The target was a CpXC domain-containing protein from Streptomycetaceae.

Target sequence: MSVFPGVSRPVIPVLFKAACPQCRARFELGPAALRLAIGASRRTTFYSFTCPECGSAVRKPAGERIIELLTGGGVRTLRLHSTV

Starting antibody Fv, numbered sequentially along each chain: VH: EVQLVESGGGLVQPGGSLRLSCAASGFTFDFSYMNWVRQAPGKGLEWVGEILIKLGGYTTHYAESVKGRFTISRDDSKNSLYLQMNSLKTEDTAVYYCARDDWGYPLKGDYQDVRDPWGQGTTVTVSS VL: DIVMTQTPLSLSVTPGQPASISCKSSQSLPPILGLTPLNWVLQKPGQSPQRLIYELSNRDSGVPDRFSGSGSGTDFTLKISRVEAEDVGVYYCMQDREGWTFGQGTKLEIK

Folding the sequences together gives this model.
Amino acid sequence: MSVFPGVSRPVIPVLFKAACPQCRARFELGPAALRLAIGASRRTTFYSFTCPECGSAVRKPAGERIIELLTGGGVRTLRLHSTV
Amino acid sequence: EVQLVESGGGLVQPGGSLRLSCAASGFTFDFSYMNWVRQAPGKGLEWVGEILIKLGGYTTHYAESVKGRFTISRDDSKNSLYLQMNSLKTEDTAVYYCARDDWGYPLKGDYQDVRDPWGQGTTVTVSS
Amino acid sequence: DIVMTQTPLSLSVTPGQPASISCKSSQSLPPILGLTPLNWVLQKPGQSPQRLIYELSNRDSGVPDRFSGSGSGTDFTLKISRVEAEDVGVYYCMQDREGWTFGQGTKLEIK
Repeated sequence: MSVFPGVSRPVIPVLFKAACPQCRARFELGPAALRLAIGASRRTTFYSFTCPECGSAVRKPAGERIIELLTGGGVRTLRLHSTV
Repeated sequence: EVQLVESGGGLVQPGGSLRLSCAASGFTFDFSYMNWVRQAPGKGLEWVGEILIKLGGYTTHYAESVKGRFTISRDDSKNSLYLQMNSLKTEDTAVYYCARDDWGYPLKGDYQDVRDPWGQGTTVTVSS
Repeated sequence: DIVMTQTPLSLSVTPGQPASISCKSSQSLPPILGLTPLNWVLQKPGQSPQRLIYELSNRDSGVPDRFSGSGSGTDFTLKISRVEAEDVGVYYCMQDREGWTFGQGTKLEIK
């Protein structure tokens, strides 16, 4: 099997503006740095990332606009509840 | 502009059925948790139930007073929410509202909604 | 199965005077991801309900700053610093931790 490196196109990463609530740093994150979790309720639906400046684990609620933004930008989505 | 428009209300006999619709526009319906709320004449607000988004498996939850008789569904391709009401009782007489679930989404400085729009509602009257 | 209890159920206020509405929940409503699942809804006479306060203390768009919400645990308060004629209506507290549950409503009238 052979690979044809010239056939693939580079993927231009989408960048998301974020802020750390602990250290107040502002930065841009690529989609691989974020996770979107879909819970069994709105209250358990959130996104998360690790602050690149201070290392804090950040989780924030995700409403309709955030879900749209993150899914449209290719952020990995996890379902936190069974579908039954 | 966020809009929710309820329709399908009317007069129906006890034991009958009715299907309500809610047409949504001005926001991303596919990613909004949706609710039905009702208000009997001269009474307070009563939650009827909710439906989750596609990413959450479209799971539904209902108030005990309607469980087993009412079914919430949605059609994301039509930006529409539905309430199927079966085995209707006189105590189901109310104005029915649809509402999106943006409670707890902090919109300060980032989102310019007019006040959270509950539609004008659709009236269901269950009587002989 | 969270019950919301409002007091008083009726309030008659002279214009320019303050008003305060209490809401008590049968279960604690601690913050979830920094957001308290306690909201206030206003229904003016002849109108549909409208969001007033969300997540304990955040005013919805267009709500005057004379409205403020506060509280924690099971005890919550809506305050109006100076009541105006346009504030007439029925005020509901609402929890959204588990489904939605409304209080009985507090009718505000002008004296």

All structures and binding effects described here were computed rather than measured.

## Design 1: heavy Y33W, light R97L

In the predictions, heavy Y33W with light R97L appeared to compromise binding. Heavy Y33, in CDR-H1, had rested against target S41 and R42 and hydrogen-bonded to T45, while light R97, in CDR-L3, only grazed target R43. The variant could not be placed reliably, and neither mutation could be blamed alone. The starting design remained the running best.

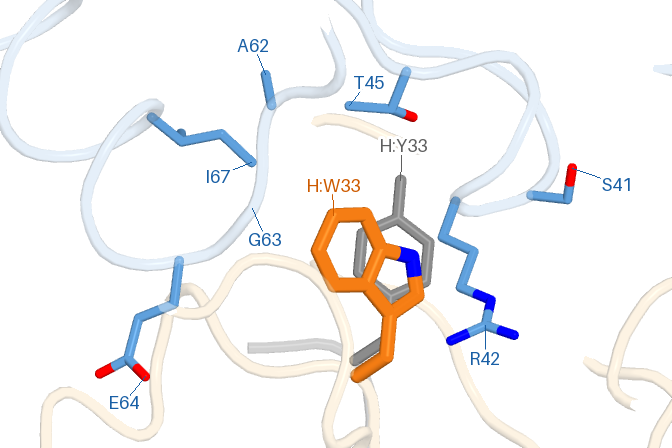
Heavy Y33W near target S41, R42, T45 and I67, with the old side chain gray, the new one orange and target residues blue. Dashes in these pictures mark polar contacts in a single prediction; the text counts only contacts that most of the models share.

## Design 2: light T36Y

Light T36Y left the modelled hold on the target looser than that of the running best. This CDR-L1 threonine had made marginal contact with target R43. A bulky ring may have disturbed the loop, though no dependable structure emerged to show it.

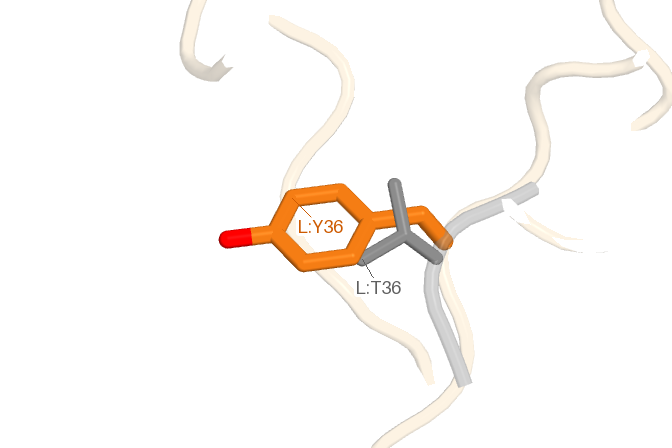
Light T36Y, with no target residue near enough to draw.

## Design 3: heavy L52N, heavy W103N

The mutations were heavy L52N and W103N, and the predicted hold was tighter. In CDR-H2, position 52 traded packing against target A40 for a hydrogen bond to the G39 backbone, and neighboring heavy I53 settled against target I38. In CDR-H3, the smaller N103 kept the contact with target R42. An amide plausibly suited the exposed target backbone better than leucine did, although the two mutations were not separated. Both were carried forward.

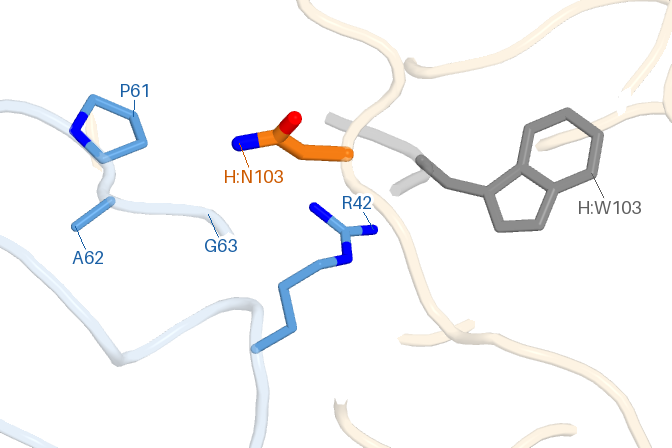
Heavy W103N near target R42, P61, A62 and G63.

## Design 4: heavy T59W, light L33F

Heavy T59W with light L33F was predicted to leave binding about the same. Heavy position 59, in CDR-H2, went from brushing target R79 to lying against H81, and heavy L55 gained a backbone hydrogen bond to target R79. Light F33, in CDR-L1, covered target F46, R59 and P61 just as leucine had. The added contacts brought no net advantage, and neither mutation was kept.

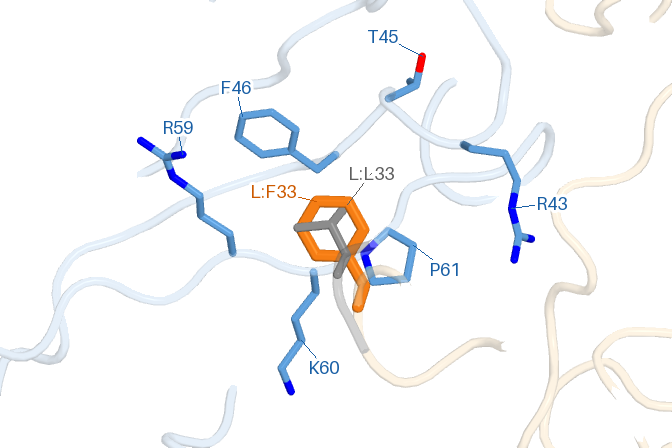
Light L33F beside target F46, R59 and P61.

## Design 5: heavy G56E

By computation, heavy G56E appeared to compromise binding severely. The CDR-H2 glycine had lain just within reach of target I38 and R79, and the variant had no trustworthy placement. Glycine fits tight spaces and unusual backbone angles, and this loop may have needed either property.

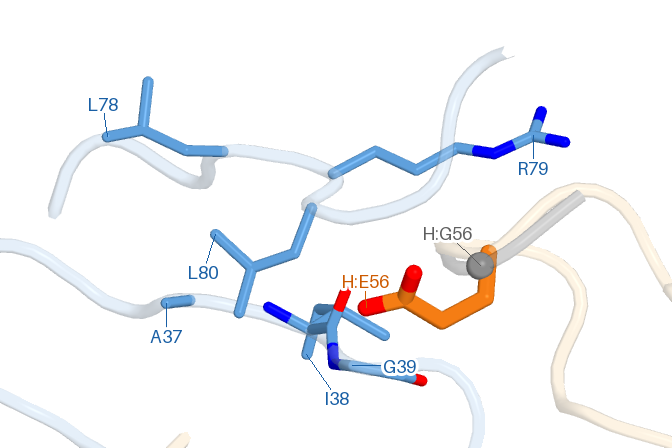
Heavy G56E, laid onto the earlier design's pose, near target I38, G39 and R79.

## Design 6: heavy L55S, light N39Q

Heavy L55S with light N39Q left the predicted hold far looser than that of the running best. Heavy L55, in CDR-H2, had packed against target I38 and T77, whereas light N39, in CDR-L1, had no consistent target contact. Loss of the leucine's nonpolar surface was a plausible cause, but no reliable complex emerged, and an indirect effect of the light mutation remained possible.

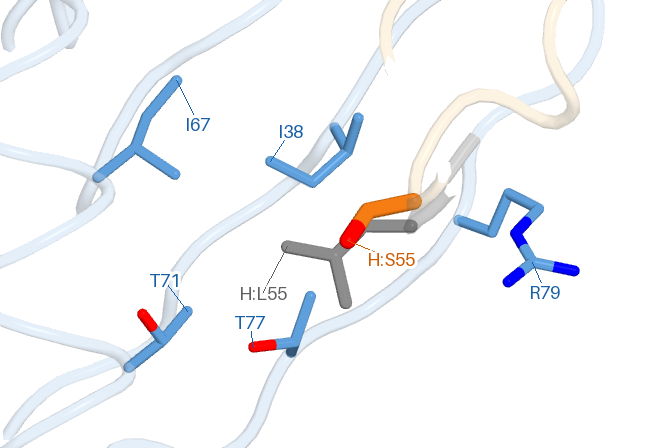
Heavy L55S near target I38, T77 and R79.

## Design 7: heavy F31I, heavy S32R

With heavy F31I and S32R in CDR-H1, the computed hold was much looser. Heavy F31 had lain across target helix residues E64, I67 and E68, and heavy S32 had skimmed target E64. Despite offering arginine to an acidic patch, the variant found no well-defined position. Either losing the flat ring or crowding the loop could have been responsible.

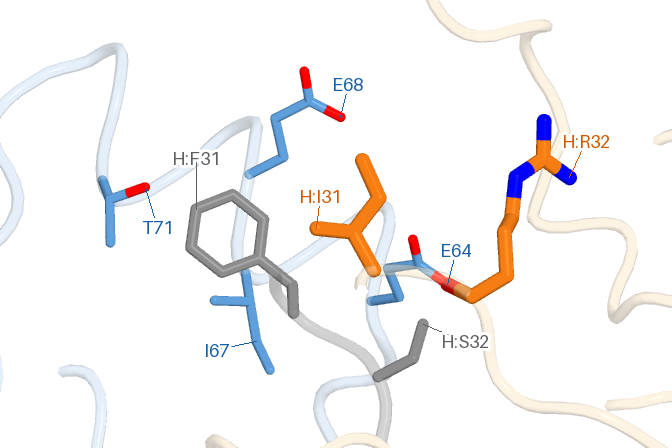
Heavy F31I and S32R beside target E64, I67, E68 and T71.

## Design 8: heavy F31Y, heavy Y33T

Heavy F31Y with Y33T was predicted to weaken binding greatly. In the running best, heavy Y33 contacted target S41 and R42 and hydrogen-bonded to T45 and the G39 backbone. Threonine was probably too short to do the same, while heavy Y31 brought a hydroxyl to the ring facing the target helix. The variant's placement was uncertain, and the two effects were not separated.

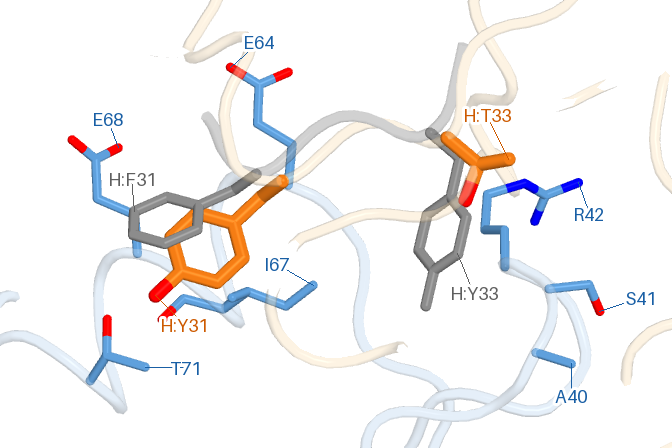
Heavy F31Y and Y33T, laid onto the earlier design's pose, near target S41, R42, E64, I67 and E68.

## Design 9: heavy F27K, heavy N103Q

In the modelling, heavy F27K with N103Q appeared neutral. Position 27, in CDR-H1, lost most of its contact with target E64, and position 103 let go of target R42, while heavy L55 gained a backbone hydrogen bond to target R79. Neither lost contact therefore seemed essential. The running best was unchanged.

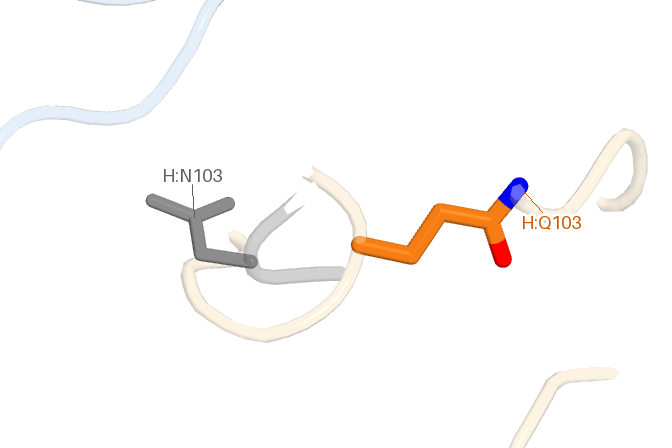
Heavy N103Q, with the old binder laid onto the new pose and no target residue close enough to draw.

## Design 10: light P37L

Light P37L left the predicted hold about as it was. Both proline and leucine at this CDR-L1 position leaned on target R43. Elsewhere, heavy N52 gained a hydrogen bond to the target A40 backbone, and heavy D101 and D110 formed salt bridges with target R43 and R65, respectively. The contacts did not explain the lack of benefit, and the mutation was not kept.

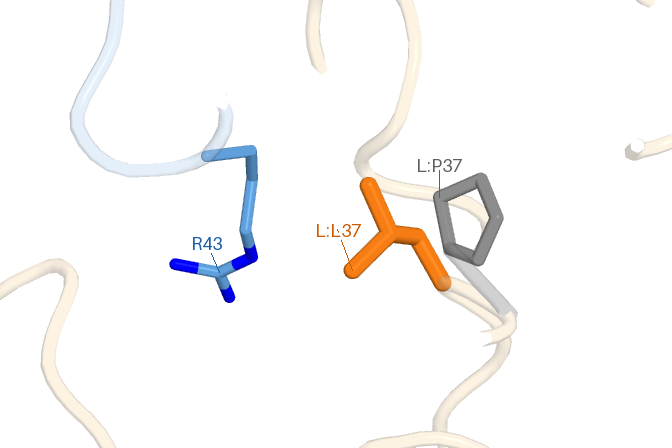
Light P37L beside target R43.

## Design 11: heavy L55N

The mutation was heavy L55N, and its computed effect was a looser hold. Where leucine had covered target I38 and T77, the asparagine variant gave no convincing complex. Because the two side chains are similar in size, this single mutation suggested that the site needed nonpolar character.

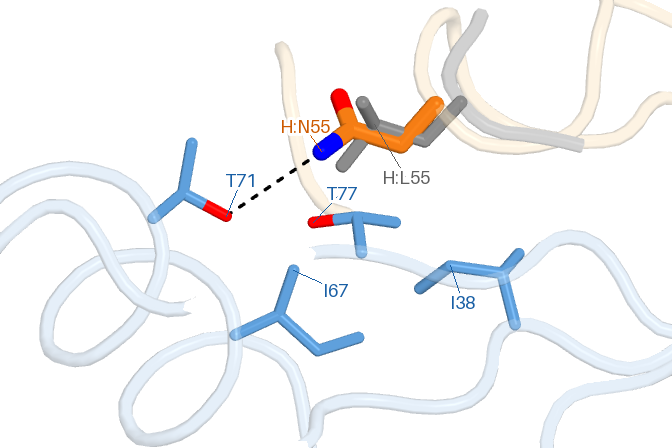
Heavy L55N near target I38, I67, T71 and T77.

## Design 12: heavy G56A, heavy G57D

Heavy G56A with G57D was predicted to weaken binding. Heavy D57 turned a glancing contact with target R79 into a salt bridge, while heavy A56 touched the target only lightly. Heavy N52 switched its hydrogen bond from the target backbone at G39 to A40, and target R42 lost heavy N103 but gained a backbone hydrogen bond with heavy D101. Replacing the glycines may have cost the loop more than the salt bridge repaid.

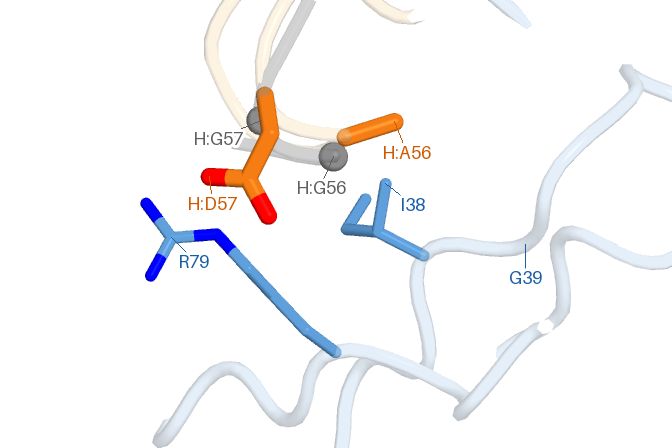
Heavy G56A and G57D beside target I38, G39 and R79.

## Design 13: heavy P106D

In the predictions, heavy P106D appeared to boost binding. The CDR-H3 proline had no lasting target contact, whereas D106 made a backbone hydrogen bond to target Y47, and adjacent heavy L107 reached target F16. Heavy N52 and L55 also gained hydrogen bonds with target A40 and R79, respectively. Freeing the backbone from the proline ring may have mattered more than adding charge. This design became the running best.

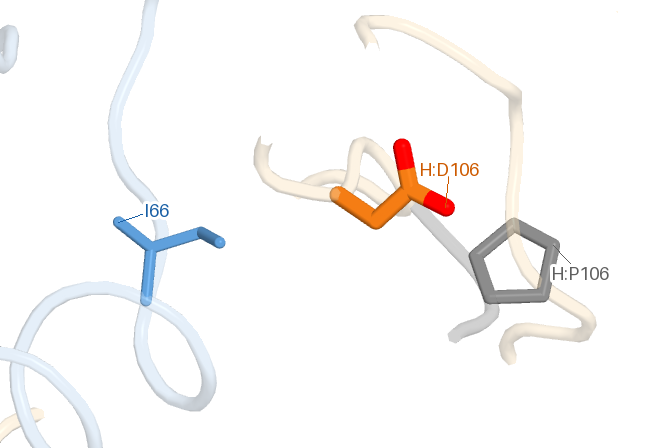
Heavy P106D near target I66, with the old binder laid onto the new pose.

## Design 14: heavy L55G, heavy G56A

Heavy L55G with G56A left the modelled hold far looser than that of the running best. Position 55 lost its packing against target I38 and T77 and its backbone hydrogen bond to R79. Position 56 lost a backbone hydrogen bond to target H81, and heavy N52 lost its bond to target G39. These losses fitted the earlier signs that CDR-H2 depended on its leucine and glycine.

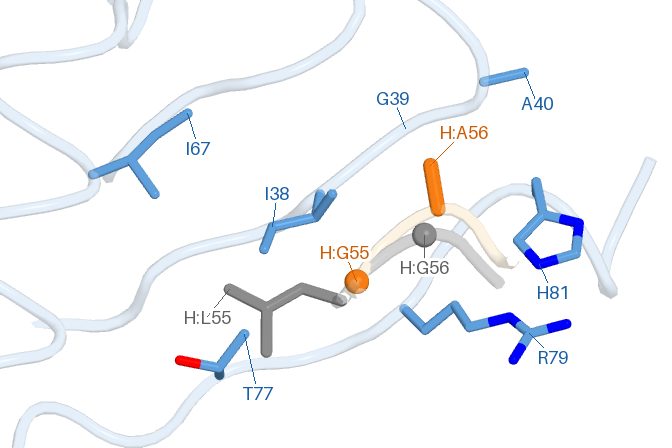
Heavy L55G and G56A near target I38, G39, T77, R79 and H81.

## Design 15: heavy Y33W, heavy E50Q

With heavy Y33W and E50Q, the predicted hold was tighter. Tryptophan gave up the hydrogen bond to target T45 but spread across S41, R42, T45 and I67. Heavy Q50, in CDR-H2, newly grazed target S41, and light P37 came against target R43. The broader ring plausibly helped, yet it had fared worse in design 1, so the accompanying mutation or the intervening changes probably mattered. Both mutations were carried forward.

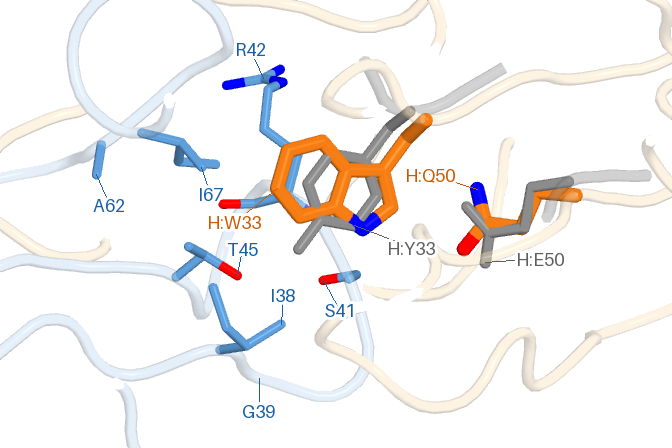
Heavy Y33W and E50Q near target S41, R42, T45 and I67.

## Design 16: heavy L55F, light L33V

Heavy L55F with light L33V was predicted to weaken binding sharply. Heavy F55 kept the leucine's contacts and added target T71, light V33 kept target F46, R59 and P61 and added K60, and heavy I53 reached target I67. The contacts did not account for the loss, and neither mutation was kept.

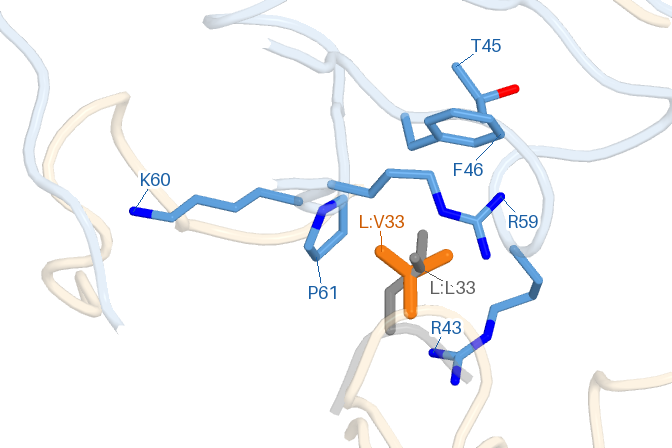
Light L33V beside target F46, R59, K60 and P61.

## The overall best

Design 15 was the overall best, with far better predicted binding than the start and a confidently modelled interface. It carried heavy Y33W, E50Q, L52N, W103N and P106D, with the light chain unchanged.

Final sequence: VH: EVQLVESGGGLVQPGGSLRLSCAASGFTFDFSWMNWVRQAPGKGLEWVGQINIKLGGYTTHYAESVKGRFTISRDDSKNSLYLQMNSLKTEDTAVYYCARDDNGYDLKGDYQDVRDPWGQGTTVTVSS VL: DIVMTQTPLSLSVTPGQPASISCKSSQSLPPILGLTPLNWVLQKPGQSPQRLIYELSNRDSGVPDRFSGSGSGTDFTLKISRVEAEDVGVYYCMQDREGWTFGQGTKLEIK

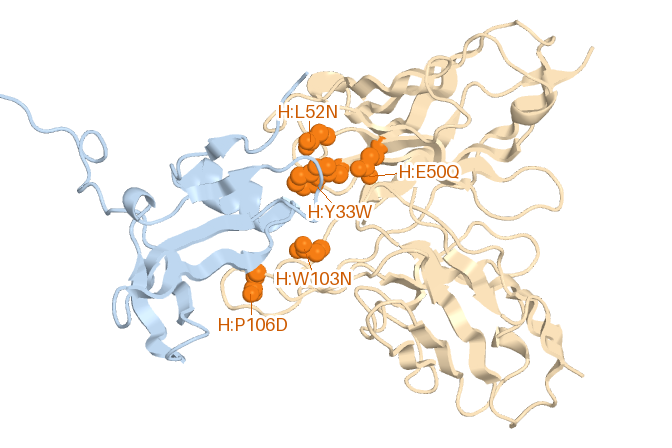
The final complex, with the target pale blue, the binder pale orange and side chains differing from the start as orange spheres.

## What the target wanted

The predictions favored complementary charges. Target R42 and R43 were met by the acidic heavy D101, light E55 and light D96, while target E64 paired with heavy R100. Small polar side chains supplied hydrogen bonds, from heavy T28 to target E64 and E68 and from heavy N52 to the target backbone at G39 and A40.

Around these, the predictions favored aromatic rings at heavy 31 and 33, against the target helix and the S41 to T45 loop. Leucines suited heavy 55 against target I38 and T77, and light 33 against target F46, R59 and P61, where phenylalanine also seemed tolerated. With aspartate replacing proline at heavy 106, heavy L107 covered target F16, Y47, I66, L69 and L70.

The predictions disfavored every design that replaced heavy F31, L55 or G56, though many carried a second mutation, as well as those with threonine at heavy 33 or tyrosine at light 36. Extra contacts and salt bridges were not by themselves enough to improve predicted binding.